Student: How does a binder hold a site where greasy helix faces lie beside charged side chains and a loop with exposed backbone?

Tutor: It has to cover nonpolar surface while finding partners for any polar groups it buries. Our target is a rhodanese-like domain-containing protein from a Chloroflexota bacterium. All structures and binding effects here are computed, not measured.

Student: The target sequence is: MIQEVDLQRAKELIGEGIPIVDVREQRDYDSAHVPGAVHIPLNDILMDTSILPEGDILFVCNVGVTSRVASEMALAAGRANVYNMSDGTKGWVAEGNPVDSA

The starting binder, a two-helix minibinder, is: SKKFRERIKFLIKLIKKEFERMVEEIEELIKEAEEGGEEDEEEILELIADILDEIITLIRFLIKLIKKYIEEQQ

Computed backbone of the complex, before any changes:
């Protein structure tokens, strides 16, 4: 089962060093993303999960839908712990949290 | 190939599950908008639109996969 996490829990996971994977399209990632997030588009993950970081992963998209699909795919590929940021990047921004851009 | 077809079947099943979940979530959001004030309604409608945008992204991906599969069979 995927672990759905709110923004507070997501911040705790990030502080623990859990890799963040942003599954959005390049344009969205370049515009604004959670600091430290690695960009791996959903299309690439669904074709080949071996490109994902090792260990536990926190997936993020805009509002938690496409990142949940990425989370399900990673679980099916044998990951032990997979987290989905259910509020997404839009929730992260709406709460006033910092972002990076390209 | 048989492996590619099984991957497509798995992905369709996965995305269908996500669609069903999102329909339920949108239905709950619509009920909240009907019960709330005008300001709450606008925020809820924006969230519904964002969810629909992500569903469209999933649909576009499936179409791309199916087209790729058809091309490779020829």
């Amino acid at each position: 089962m995927i672990q759905e996490v709110d923004l507070q829990r997501a911040k705790e996971l990030i502080g623990e060093g859990i890799p963040i994977v942003d599954v959005r399209e390049q344009r969205d990632y370049d515009s604004a993303h959670v600091p430290g997030a690695v960009h791996i588009p959903l299309n690439d993950i669904l074709m080949d999960t071996s490109i994902l970081p090792e260990g536990d992963i926190l997936f993020v998209c805009n509002v938690g839908v496409t990142s949940r699909v990425a989370s399900e795919m990673a679980l099916a590929a044998g990951r032990a712990n997979v987290y989905n940021m259910s509020d997404g990047t839009k929730g992260w921004v709406a709460e006033g949290n910092p972002v990076d851009s390209a | 190939s048989k492996k590619f077809r099984e991957r497509i079947k798995f992905l369709i099943k996965l995305i269908k599950k996500e669609f069903e979940r999102m329909v339920e979530e949108i239905e709950e959001l619509i009920k909240e908008a009907e019960e709330g004030g005008e300001e709450d309604e606008e925020e809820i409608l924006e969230l519904i639109a964002d969810i629909l945008d992500e569903i469209i992204t999933l649909i576009r991906f499936l179409i791309k996969l199916i087209k790729k599969y058809i091309e490779e069979q020829q």

Each step alters the baseline, the best design so far. What about L14F+E54N? In the first helix, L14 lies against target E72. In the second, E54 hydrogen-bonds to the target backbone at N62, V63, V65 and T66, and to the T66 side chain.

Tutor: It is expected to reduce affinity greatly, and no reliable pose emerges. Asparagine is shorter and uncharged, so it may fail to satisfy that loop, though the bulky phenylalanine could also matter.

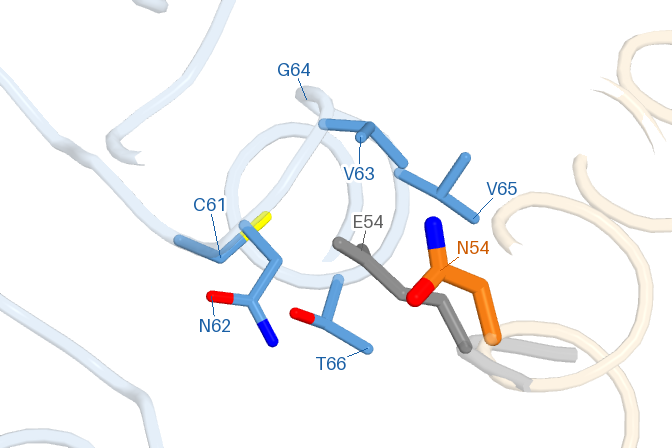
E54N laid onto the baseline pose near target C61 to T66, with the old side chain gray, the new orange and target residues blue. Here and below, any dashes link polar atoms that lie close in one sampled model; some don't hold up in repeat predictions, and the text doesn't count them.

Student: And E18V+E54D? Besides changing E54, it replaces E18, which touches target V65 and V69 and salt-bridges target R68.

Tutor: It comes out far behind in the prediction. V18 touches only V69, and D54 makes none of the hydrogen bonds. Aspartate keeps the charge but probably lacks the reach.

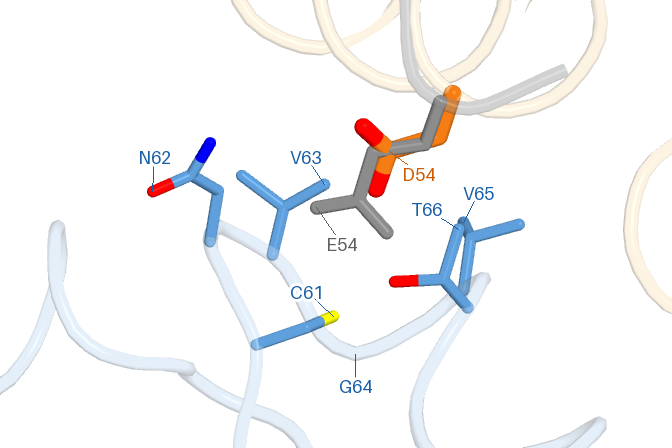
E54D beside target C61 to T66.

Student: R7L+D50E+E54M? R7 bonds to the target's M47 backbone, D50 pairs with target K90, and E54 holds the loop.

Tutor: By the score it is far inferior, without a dependable pose. Leucine and methionine are poor substitutes for those polar groups, but the mutations' effects cannot be separated.

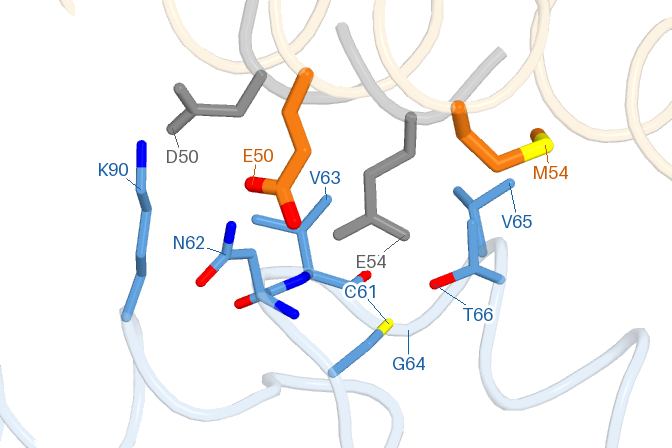
E54M+D50E laid onto the baseline pose near target C61 to T66 and K90.

Student: E18W+F61H? E18 pairs with target R68, while F61 rests on target N43 and L46.

Tutor: This is expected to reduce affinity sharply, and placement becomes uncertain. Tryptophan adds bulk and removes the charge facing R68, a plausible cause, although histidine may contribute.

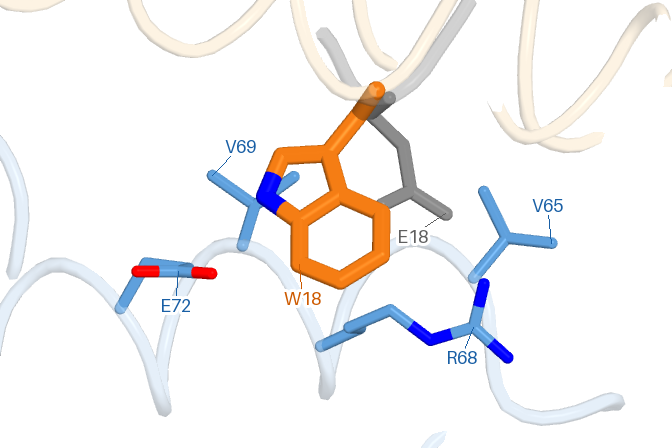
E18W near target V65, R68, V69 and E72.

Student: F61W+K64R? F61 covers target N43 and L46, and K64 grazes N43.

Tutor: It comes out behind in the prediction. W61 hydrogen-bonds to target E25 and R64 salt-bridges it, but the ring leaves L46 for L42 and T66. Perhaps the new polar bonds do not repay the cost of shedding water.

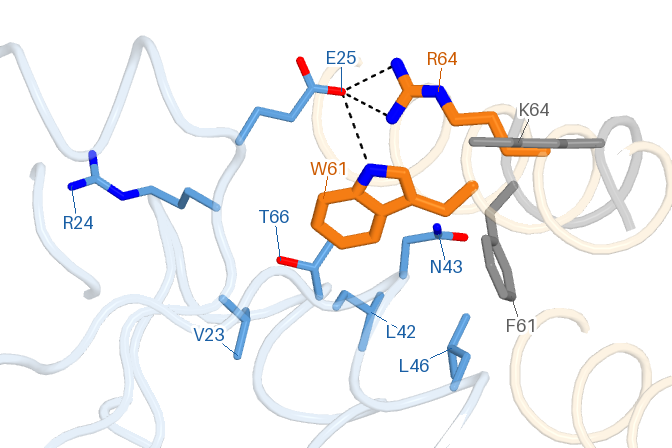
F61W+K64R near target E25, L42, N43, L46 and T66.

Student: R21H+D50E+E54Q? R21 sits against the like-charged target R68, D50 pairs with target K90, and E54 binds the loop.

Tutor: It is far inferior by the score, with no trustworthy pose. Glutamine has glutamate's length without its charge, hinting that charge matters too, though two other mutations accompany it.

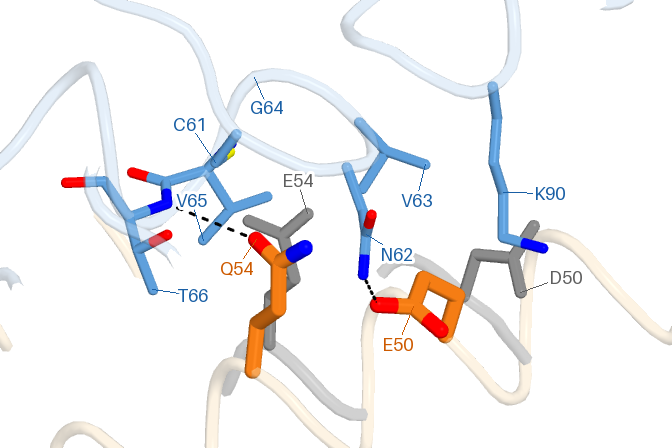
E54Q+D50E near target C61 to T66 and K90.

Student: L14N+R21Q+E54T? These residues meet target E72, R68 and the loop, respectively.

Tutor: The combination is expected to reduce affinity. T54 bonds to target T66 but not to the backbone, and N14 only brushes target M73. Q21 removes the like-charge pairing, and binder E25 gains a salt bridge to target R68, which may soften the loss.

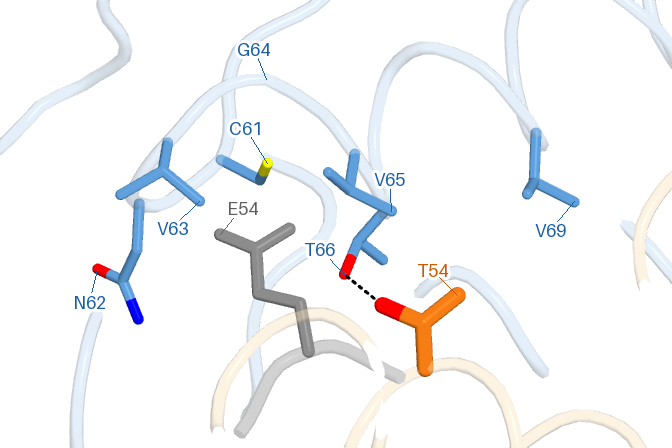
E54T near target C61 to T66 and V69.

Student: F61N+I63G? F61 lies on target N43 and L46, while I63 has no lasting target contact.

Tutor: It comes out about level, so the baseline stays. N61 touches target L42 and hydrogen-bonds to the N43 backbone, while E54 loses its bond to the T66 side chain. An aromatic ring seems dispensable at binder position 61.

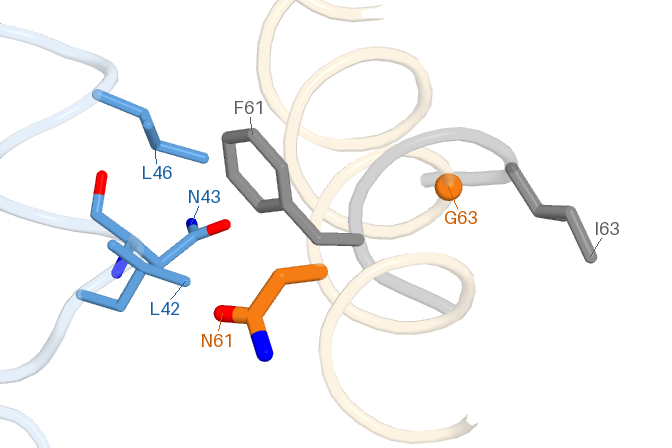
F61N+I63G, with target L42, N43 and L46 drawn.

Student: L47Q+K68R? Binder L47 touches target V63, and K68 skims target M47.

Tutor: By the score it is inferior. Neither new residue holds a steady contact, and binder E18 and T57 lose some packing. Uncovering the nonpolar V63 is a plausible cost.

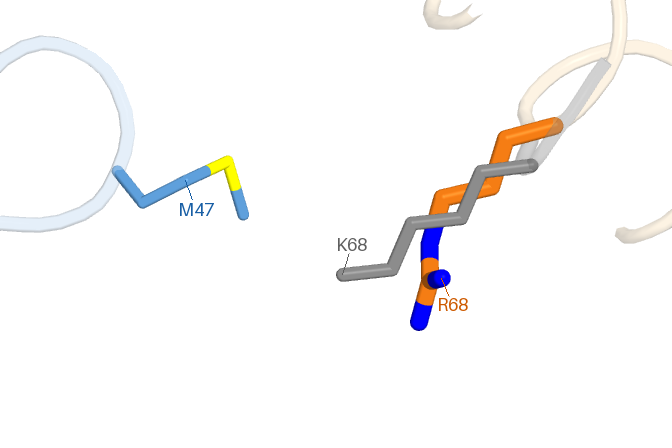
K68R near target M47.

Student: L11M+K68R? L11 rests on target L46, and K68 again just reaches M47.

Tutor: This pair is expected to enhance affinity and becomes the baseline. M11 keeps L46, and binder R7 now lies against target L46 and M47, although packing on T66 thins. Binder R68 makes no steady contact, so flexible methionine may be what helps, but it is not tested alone.

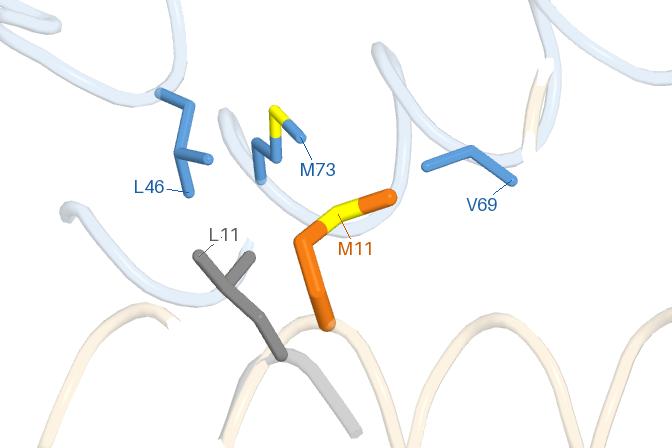
L11M near target L46, V69 and M73.

Student: K17R+F61L? K17 salt-bridges target E72, and in this baseline F61 only grazes target L42.

Tutor: It comes out ahead in the prediction, and both mutations carry forward. R17 keeps the salt bridge, L61 nestles against target L42 and N43, and binder E54 and T57 regain T66. The smaller side chain may let the second helix settle closer.

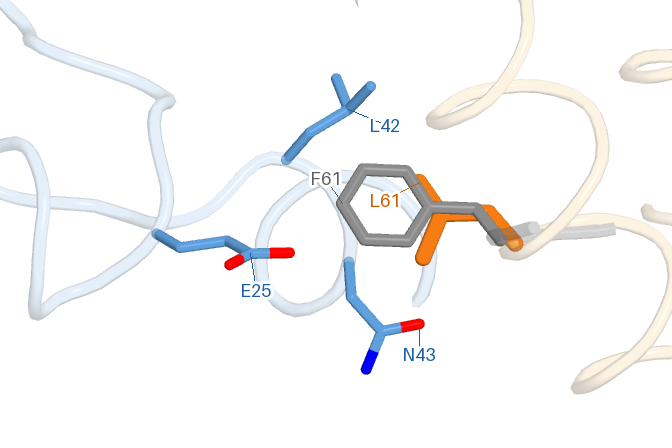
F61L near target E25, L42 and N43.

Student: L65T+Y69L? Binder L65 touches target L46, while Y69 has no regular partner.

Tutor: It is far inferior by the score. Both new residues reach target M47, but binder R7 loses its packing there and its hold on L46, and E18 nears the like-charged target E72. The binder may have shifted, and threonine also suits a helix less than leucine does.

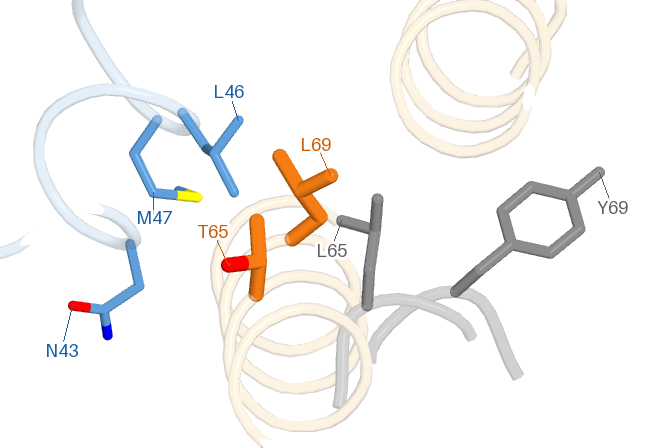
L65T+Y69L near target N43, L46 and M47.

Student: E25R+E72L? Neither binder glutamate steadily touches the target.

Tutor: The pair is expected to reduce affinity. R25 bonds to the target's V63 backbone and L72 stays free, while binder R7 loses target L46 and E18 loses V65. The contacts do not clearly explain the result.

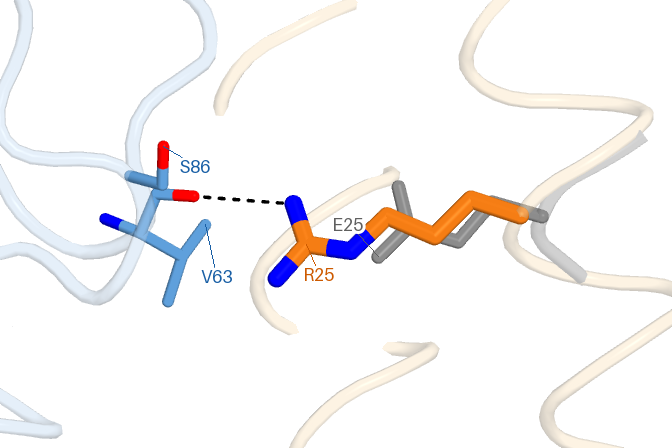
E25R near target V63 and S86.

Student: M11I+E54M+L58M? M11 touches target L46, E54 binds the loop, and L58 covers target T66 and V69.

Tutor: It comes out far behind in the prediction. I11 adds target M73, but M54 makes no hydrogen bonds and M58 barely reaches the surface. New salt bridges elsewhere apparently cannot make up for an unsatisfied loop.

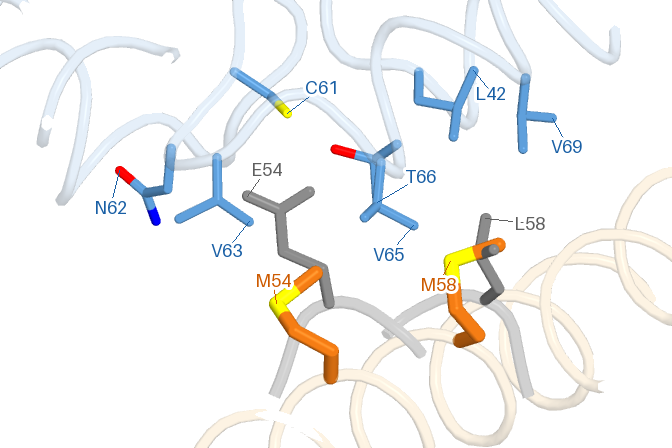
E54M+L58M near target L42, C61, N62, V63, V65, T66 and V69.

Student: L14V+E18D+L61S? L14 touches target V69 and E72, E18 pairs with target R68, and L61 meets target L42 and N43.

Tutor: A large reduction in affinity is expected. V14 keeps its partners, but D18 loses the salt bridge and sits near the negative E72. S61 bonds to N43 yet gives up the packing. These shorter side chains probably reach too little of the target.

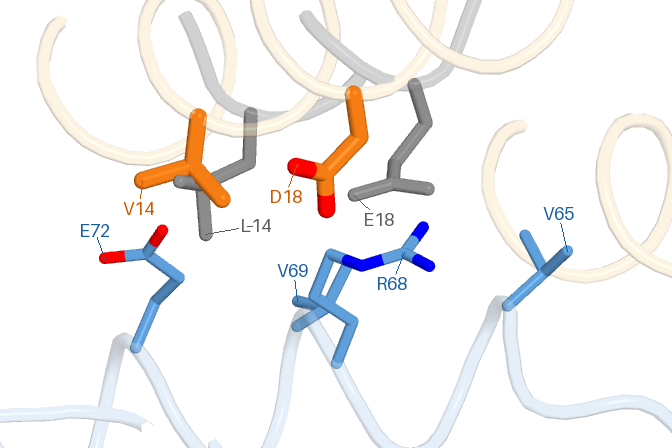
E18D+L14V near target V65, R68, V69 and E72.

Student: F10L+I55F+L61N? F10 covers target M73 and A76, I55 brushes target V65, and L61 touches target L42 and N43.

Tutor: It is superior by the score and becomes the baseline. L10 keeps M73, and F55 still only brushes V65. N61 adds L46 and a bond to the N43 backbone, while binder M11 spreads onto V69 and M73. That mix of bonding and packing may explain the gain, but asparagine came out level earlier, so it cannot take sole credit.

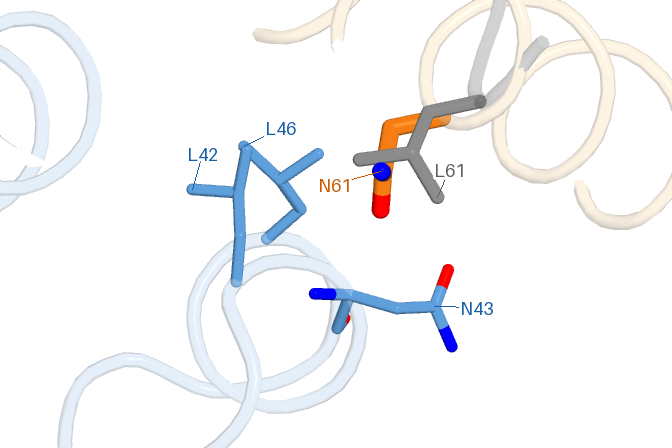
L61N near target L42, N43 and L46.

Student: Which design is best overall?

Tutor: The one carrying F10L+L11M+K17R+I55F+F61N+K68R, which is far superior to the start by the score and has a confidently predicted interface.

Its sequence is: SKKFRERIKLMIKLIKREFERMVEEIEELIKEAEEGGEEDEEEILELIADILDEFITLIRNLIKLIKRYIEEQQ

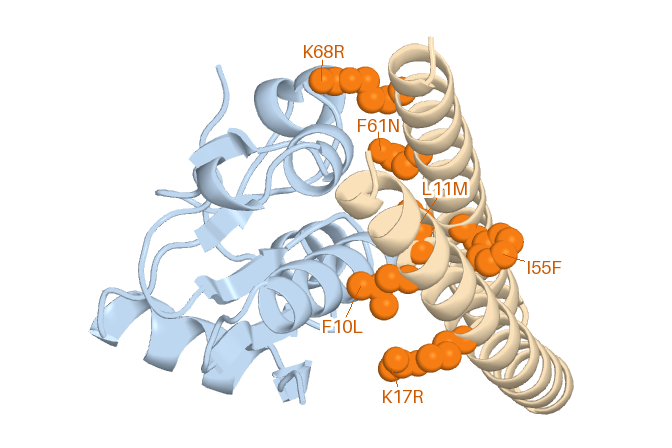
The final complex, with the target pale blue, the binder pale orange and side chains that differ from the start as orange spheres.

Student: So what does this target want?

Tutor: The predictions favor glutamate at binder position 54, with the reach and charge to bond the target backbone from N62 to T66. Every variant replacing it falls behind, though always with other mutations present. Around it, they favor glutamate 18 facing target R68, a positive residue at 17 facing target E72, aspartate 50 facing target K90, and arginine 7 bonding the backbone of target L46 and M47.

They also favor nonpolar side chains at binder positions 10, 11, 14, 58 and 65 to cover target L46, M47, V69 and M73, and a medium-sized leucine or asparagine at 61 against target L42 and N43. They argue against shortening or neutralizing the glutamates at 18 and 54, and against trading established packing for extra polar bonds at the rim.